# Shaping a nanobody against Enhancer of rudimentary homolog

The surface covered by this nanobody consists of two helical stretches and the loop between them, and it mixes hydrophobic and charged side chains. It belongs to Enhancer of rudimentary homolog from Chlorellaceae. All structures and binding effects described here are computed, and none has been measured.

Target sequence: MSLEDKRHTIVLLQTGRDKSSRTFSDFDSTADALTGICSMYEKLLRELNPHLAEMTYELDDLFAYLDRLPEVSMLIYDPSLDAYTPHTRAWVKKAALAQLQGLAAPMR

Starting nanobody: DVQLQASGGGSVQAGGSLRLSCVASQNVSRFLILGWYRQVPGSQRERVALIFLDDPQYAGSVEGRFTISRDNAKNSIYLQMNNLKPEDSAVYYCRAHTGITYWGQGTQVTVSS

Predicted complex (target, then binder):
Amino acid sequence: MSLEDKRHTIVLLQTGRDKSSRTFSDFDSTADALTGICSMYEKLLRELNPHLAEMTYELDDLFAYLDRLPEVSMLIYDPSLDAYTPHTRAWVKKAALAQLQGLAAPMR
Amino acid sequence: DVQLQASGGGSVQAGGSLRLSCVASQNVSRFLILGWYRQVPGSQRERVALIFLDDPQYAGSVEGRFTISRDNAKNSIYLQMNNLKPEDSAVYYCRAHTGITYWGQGTQVTVSS
């Protein structure tokens, strides 16, 4: 398991216009953080469709969801710097694409 | 279960305008995402415009020229296309989604120089 897989990652979000909607979550790895981002959208779909046994979405739907949020970014720990490096929404979307291409499964 | 009927395509010269319509068999307000996509033969279908809840989003290539809108009373969504360019030529498909995706049959837009 590489050191990249264990880089502590903080997800910074603002979900509405009000600053009180600002949150952060931390994850043991960037991969877990990216899974957490996808899970936010999946939870929204489940809440809207409580009786559907199986749901699907396209990656572009997730990106549209993320683009609607006032703030989405990550702070990823870099052990060579002993510091967190910031990553924009654009980076987060690109990383999520790369991770989902490896998983390639519909939501059930 | 949900039917989408797209219309309004046609041929127009560059600089012209067209308005696409998509009529749904159910209330369009129930969908999380309503949108328009387009496809040129040999390419993947690409997003043109969508409404996420109440917020429109546009592909960069059409921003400022195209406007997506919704009329809940008519169960319809629209795409107003202004200042059309030859690269806008494609089959346009409407889409509705909230956990399950529904597609319209498509309507051809052809923009000549």

Residues are numbered sequentially along each chain, without an antibody numbering scheme. Mutations are always in the binder, and each candidate is built from and compared with the best design so far.

## Candidate 1: F52→L/L53→T

In CDR2, F52 lies against target Y41, A64, Y65 and R68, while L53 touches R68. Binding to the target under F52→L/L53→T is predicted to be impaired. L52 reaches only A64 and Y65, T53 makes no lasting contact, and binder H97 loses its hydrogen bond to the target T56 backbone. The smaller side chains probably cover too little surface, though their effects cannot be separated.

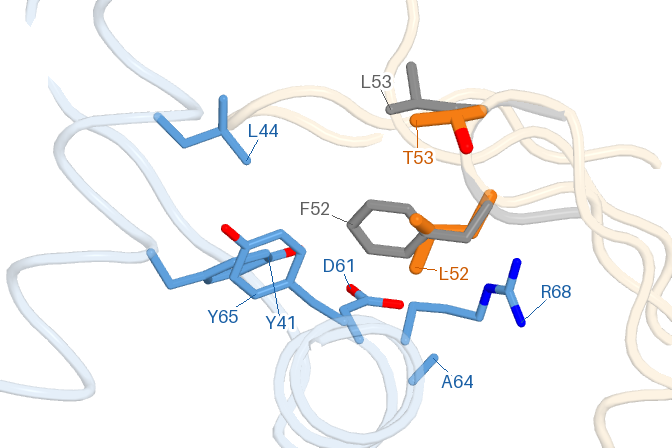
F52→L/L53→T near target Y41, A64, Y65 and R68, with old side chains gray, new ones orange and target residues blue. Here and below, any dashes link polar atoms that lie close in one sampled model; some don't hold up in repeat predictions, and the text doesn't count them.

## Candidate 2: T98→N

T98, in CDR3, hydrogen-bonds through its backbone to target N49. Predicted affinity following T98→N is roughly maintained, and the starting design is kept. Asparagine retains the bond and rests against N49, while binder L32 gains contact with target L45. A backbone bond can plausibly survive such an exchange of small polar side chains.

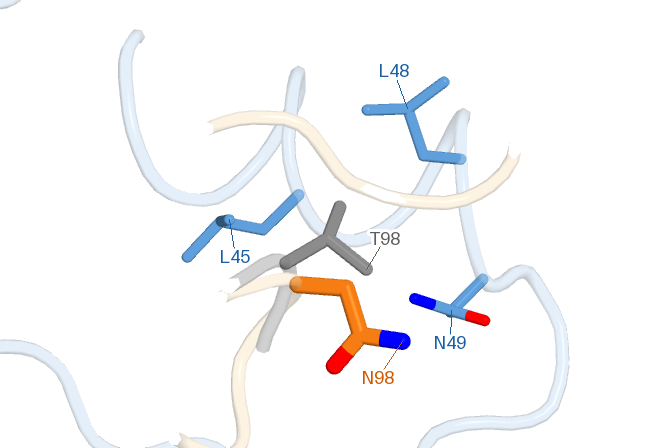
T98→N near target L45, L48 and N49.

## Candidate 3: L32→I/D55→H/G99→P

L32 in CDR1 contacts target Y41, L44 and L48. D55 in CDR2 forms a salt bridge with target R68, and G99 in CDR3 pairs backbone to backbone with target T56. In this variant, modelled recognition of the target is far poorer. No reliable pose emerges. Altered branching, a lost negative charge and proline's missing amide hydrogen could each contribute.

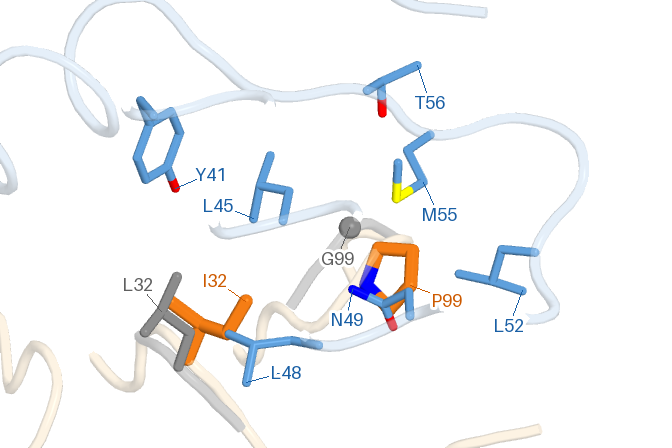
G99→P and L32→I, overlaid on the earlier pose, near target Y41, L48 and T56.

## Candidate 4: L32→F

Here only L32 changes, at its hydrophobic contact with target Y41, L44 and L48. Following L32→F, the target is expected to be bound far more weakly. The model cannot place the binder with confidence. Phenylalanine is also hydrophobic, so the difficulty is probably the size and shape of its ring.

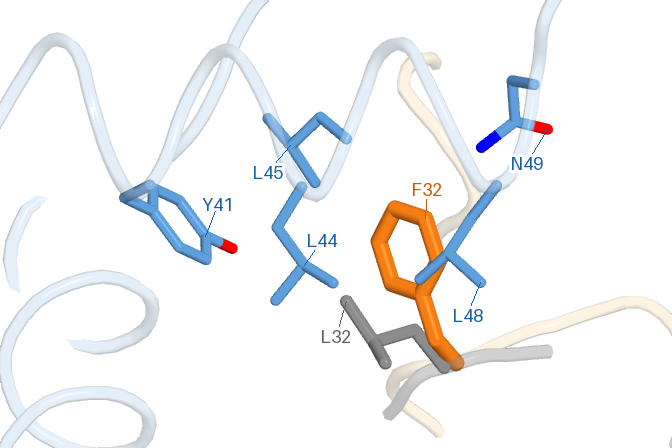
L32→F near target Y41, L44, L45 and L48.

## Candidate 5: H97→T/T98→N

H97 in CDR3 touches target L45 and Y57 and hydrogen-bonds to the T56 backbone, while T98 bonds to target N49. The variant is predicted to show stronger binding, and both mutations are carried forward. T97 merely grazes target D61, N98 keeps the backbone bond to N49, and binder G99 loses its bond to T56. These contacts do not explain the gain. Since T98→N alone changes little, H97→T appears responsible, by itself or together with N98.

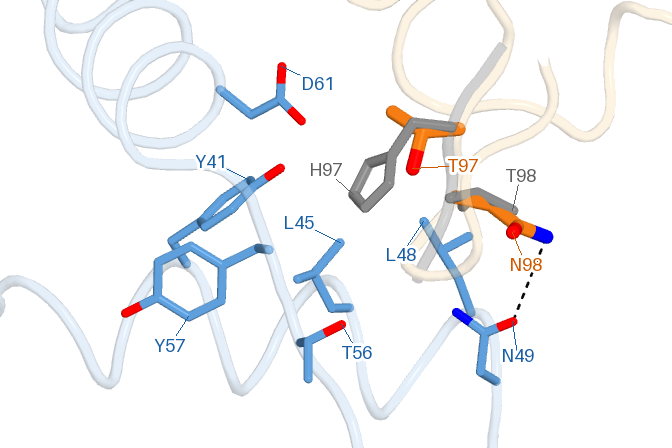
H97→T/T98→N near target L45, N49, T56, Y57 and D61.

## Candidate 6: I100→L/T101→I

Further along CDR3, I100 rests on target L52, and T101 has no stable partner. Computed binding under I100→L/T101→I is essentially preserved, and the pair is not adopted here. L100 still meets L52, I101 reaches target Y57 and E58, and G99 regains its bond to T56. However, the binder F52 backbone loses a hydrogen bond to target R68, which may offset these gains.

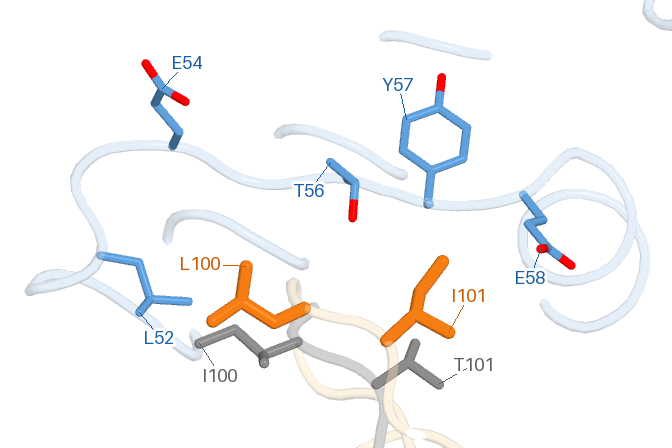
I100→L/T101→I near target L52, Y57 and E58.

## Candidate 7: L53→R/T97→H/N98→T

L53 touches target R68, T97 grazes D61, and N98 bonds to N49. Following these mutations, which restore the original CDR3, predicted affinity decreases. H97 and G99 recover their original contacts, but R53 brings a positive charge near R68, and the F52 backbone bond to R68 disappears. Either charge repulsion or the reversal of candidate 5 could account for the decline.

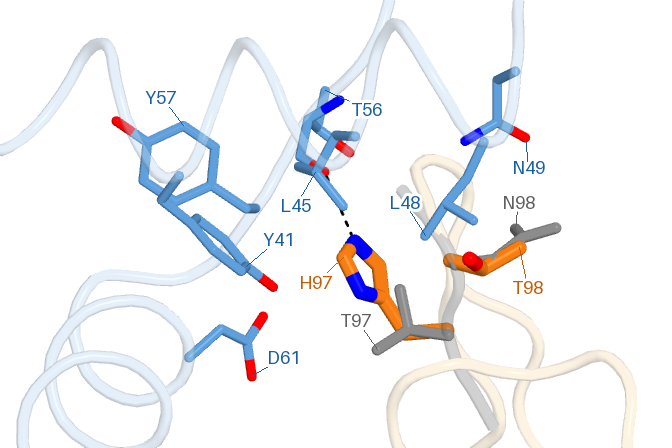
T97→H/N98→T near target L45, N49, T56 and Y57.

## Candidate 8: L53→R/I100→L/T101→I

L53 again starts against target R68, I100 against L52, and T101 without a steady contact. In this variant, predicted recognition is improved, and all three mutations are retained. L100 keeps L52, I101 spreads across target T56, Y57 and E58, and G99 bonds to T56 again.

Only L53→R distinguishes this candidate from candidate 6, so arginine appears to help in this setting, although its position beside the like-charged R68 does not explain why. The decline in candidate 7 therefore more likely comes from restoring the original CDR3.

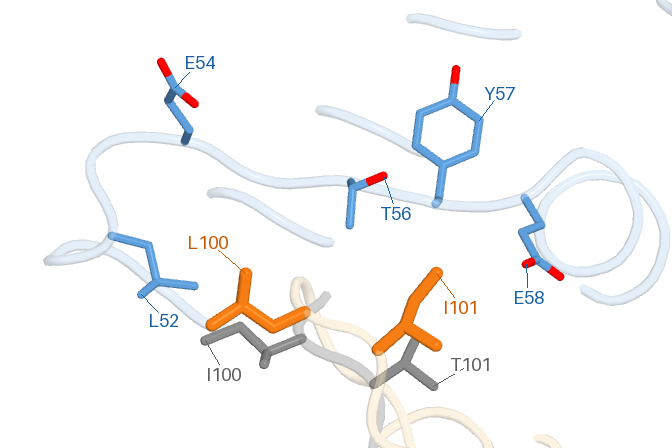
I100→L/T101→I near target L52, T56, Y57 and E58.

## Candidate 9: F52→Y/N98→Q/G99→L

F52 covers target Y41, A64, Y65 and R68. N98 now bonds to target N49 through both backbone and side chain, and G99 pairs with T56. Following these mutations, the target is expected to be bound far less well. No dependable pose is found. Every substitution adds bulk at a contact, so crowding is plausible, but its source is unresolved.

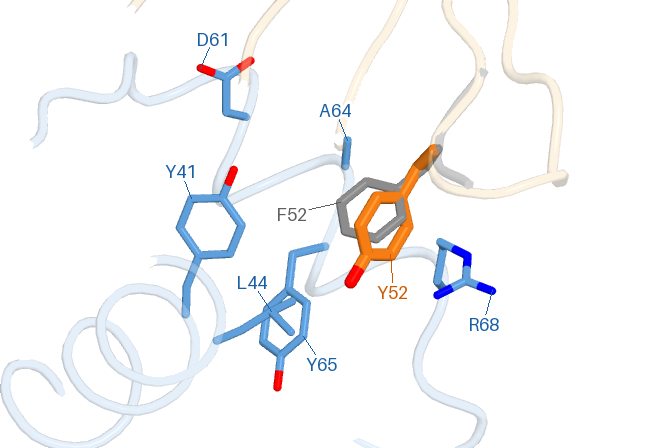
F52→Y, overlaid on the earlier pose, near target Y41, A64, Y65 and R68.

## Candidate 10: L50→Y/Q57→W/N98→F

In CDR2, L50 and Q57 both touch target A64, and Q57 also hydrogen-bonds to its backbone. N98 bonds to target N49. The variant is predicted to show much weaker binding. Y50 keeps the A64 contact, W57 only brushes R68, and F98 lies against N49 with just the backbone bond remaining. Binder F52 loses target Y41, and R53 moves away from R68. The aromatic rings seem to sacrifice polar bonds and displace CDR2.

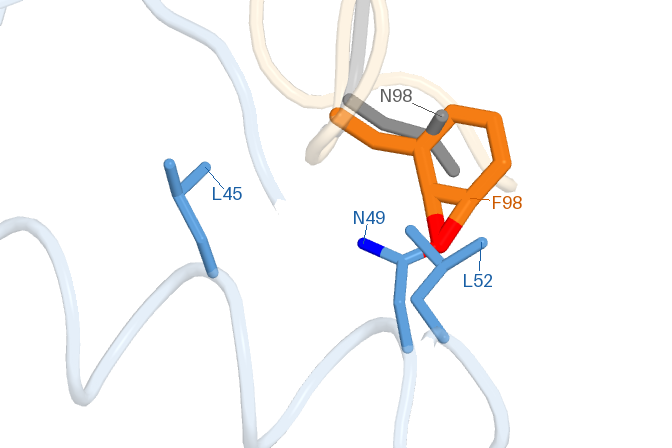
N98→F near target L45, N49 and L52.

## Candidate 11: I33→F/F52→A/G99→L

I33 in CDR1 lies against target D61, F52 spans Y41, A64, Y65 and R68, and G99 pairs with T56. Modelled binding under these mutations is severely impaired, and no trustworthy pose results. Alanine cannot cover the surface that a ring does, and the two enlarged residues may crowd the target, but none can be singled out.

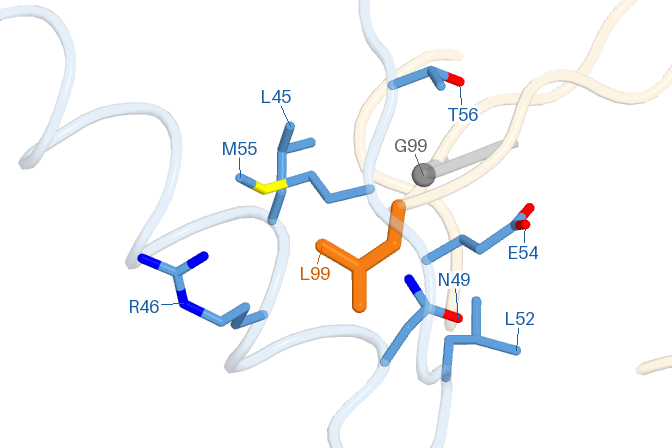
G99→L near target N49, L52, M55 and T56.

## Candidate 12: Q57→K

Q57 touches target A64 and hydrogen-bonds to its backbone. Following Q57→K, predicted affinity decreases sharply. Lysine finds no stable partner, binder L50 loses A64, and binder F52 loses Y41. The glutamine amide probably holds CDR2 in place, a role that the longer, charged lysine does not take over.

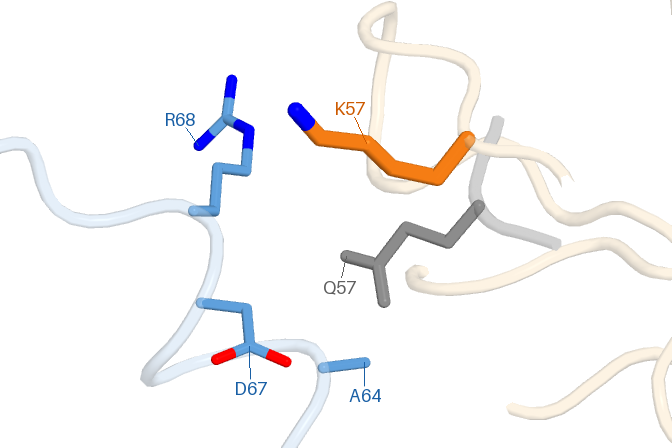
Q57→K near target A64, D67 and R68.

## Candidate 13: L50→N

L50 rests against target A64. In the L50→N variant, computed recognition of the target is improved, and the mutation is kept. Asparagine makes only marginal contact with A64, so the contacts offer no clear explanation. Hydrophobic packing from this position appears dispensable.

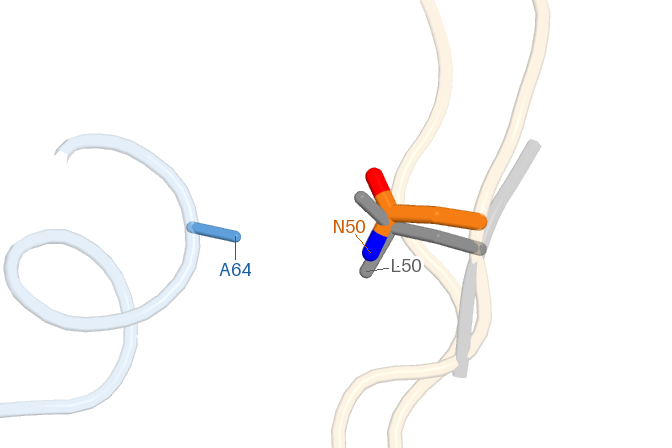
L50→N near target A64.

## Candidate 14: G99→L

G99 pairs with the backbone of T56 in the target loop. Following G99→L, the target is predicted to be bound far more weakly, and the binder has no credible pose. Glycine probably allows a close approach or a backbone conformation that leucine cannot. This mutation alone could account for candidates 9 and 11, so those say little about their other mutations.

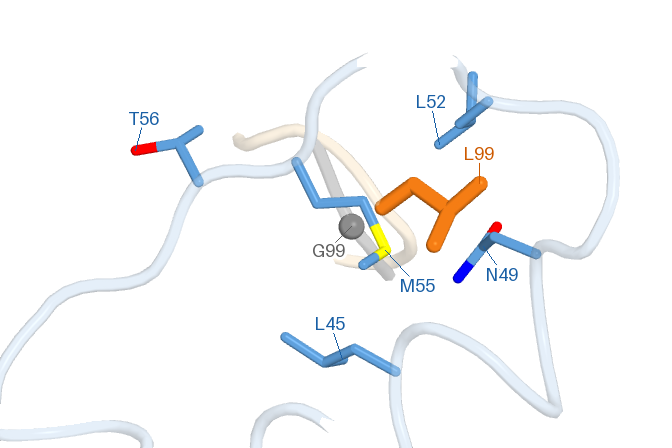
G99→L, overlaid on the earlier pose, near target N49, L52, M55 and T56.

## Candidate 15: R95→Q

R95, at the base of CDR3, forms salt bridges with target E58 and D61. The R95→Q variant is expected to show much weaker binding. Its placement on the target becomes uncertain. Glutamine is polar but shorter and neutral, which suggests that these acidic residues need arginine's charge, its reach or both.

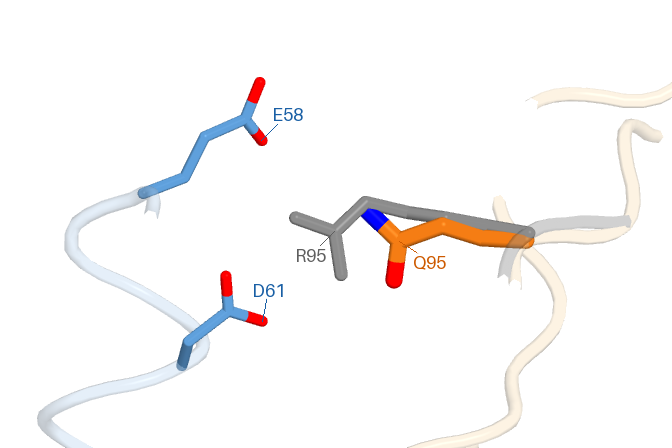
R95→Q, overlaid on the earlier pose, near target E58 and D61.

## Candidate 16: L32→N

L32 now contacts target Y41 and L48. Predicted binding under L32→N is greatly impaired. Asparagine hydrogen-bonds to Y41 and still touches L48, but the bonds from binder Y37 to target D60 and from Q57 to A64 are lost. A new hydrogen bond apparently cannot replace a hydrophobic fit. Together with candidate 4, this suggests that both shape and nonpolar character matter here.

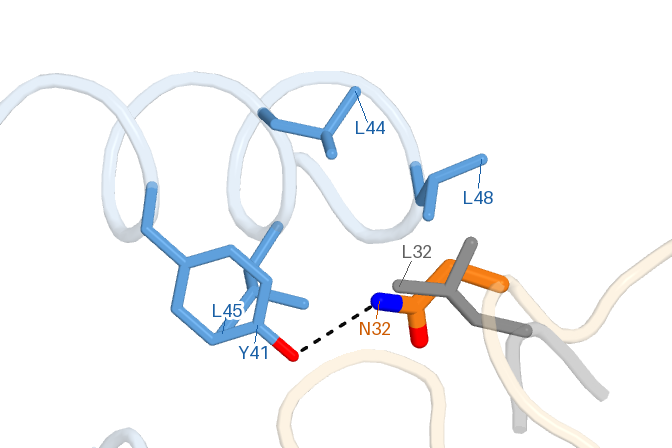
L32→N near target Y41, L44, L45 and L48.

## Candidate 17: G99→Y

G99 again starts in backbone contact with target T56. Following G99→Y, modelled affinity decreases steeply, and no convincing pose is obtained. As with leucine, the likely cause is a side chain where the loops leave little room, or the loss of glycine's flexibility.

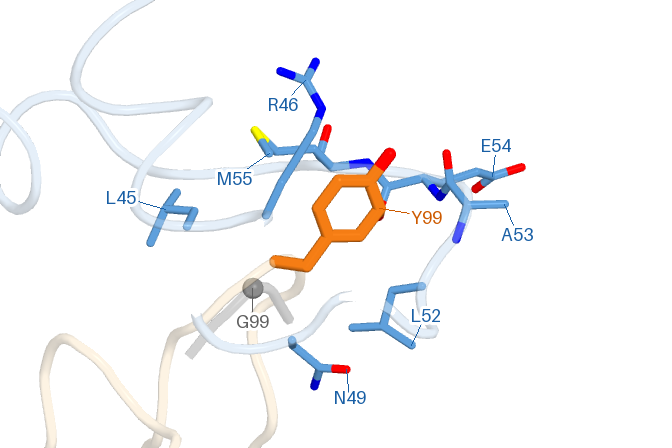
G99→Y near target N49, L52, E54 and M55.

## What this target asks of a binder

The best design overall is candidate 13, which carries L50→N/L53→R/H97→T/T98→N/I100→L/T101→I. It is predicted to bind far better than the starting nanobody, and its interface is modelled with confidence.

Final nanobody: DVQLQASGGGSVQAGGSLRLSCVASQNVSRFLILGWYRQVPGSQRERVANIFRDDPQYAGSVEGRFTISRDNAKNSIYLQMNNLKPEDSAVYYCRATNGLIYWGQGTQVTVSS

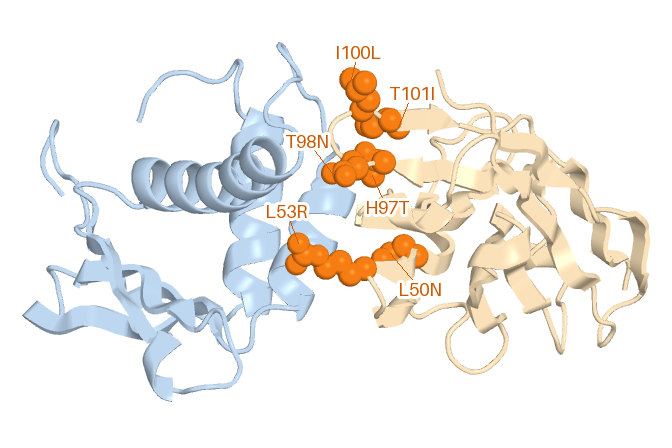
The final complex, with the target pale blue, the binder pale orange and side chains that differ from the start as orange spheres.

On the helices, the predictions favor leucine at binder position 32 against target Y41 and L48, arginine at 95 against E58 and D61, and glutamine at 57 against the A64 backbone. F52 supplies broad aromatic contact, although it is never varied alone. Likewise untested in isolation are I33 against target D61, the D55 salt bridge to R68, and the framework Y37 bond to D60.

Along the target loop, they favor glycine at 99 beside T56, a small polar residue at 98 beside N49, and aliphatic residues at 100 and 101 over L52 and T56 to E58. T97, N50 and, in this setting, R53 are also preferred, for reasons their contacts do not reveal.

The changes to avoid, according to the predictions, are bulk at 99, an aromatic ring or polar amide at 32, lysine at 57 and loss of the positive charge at 95.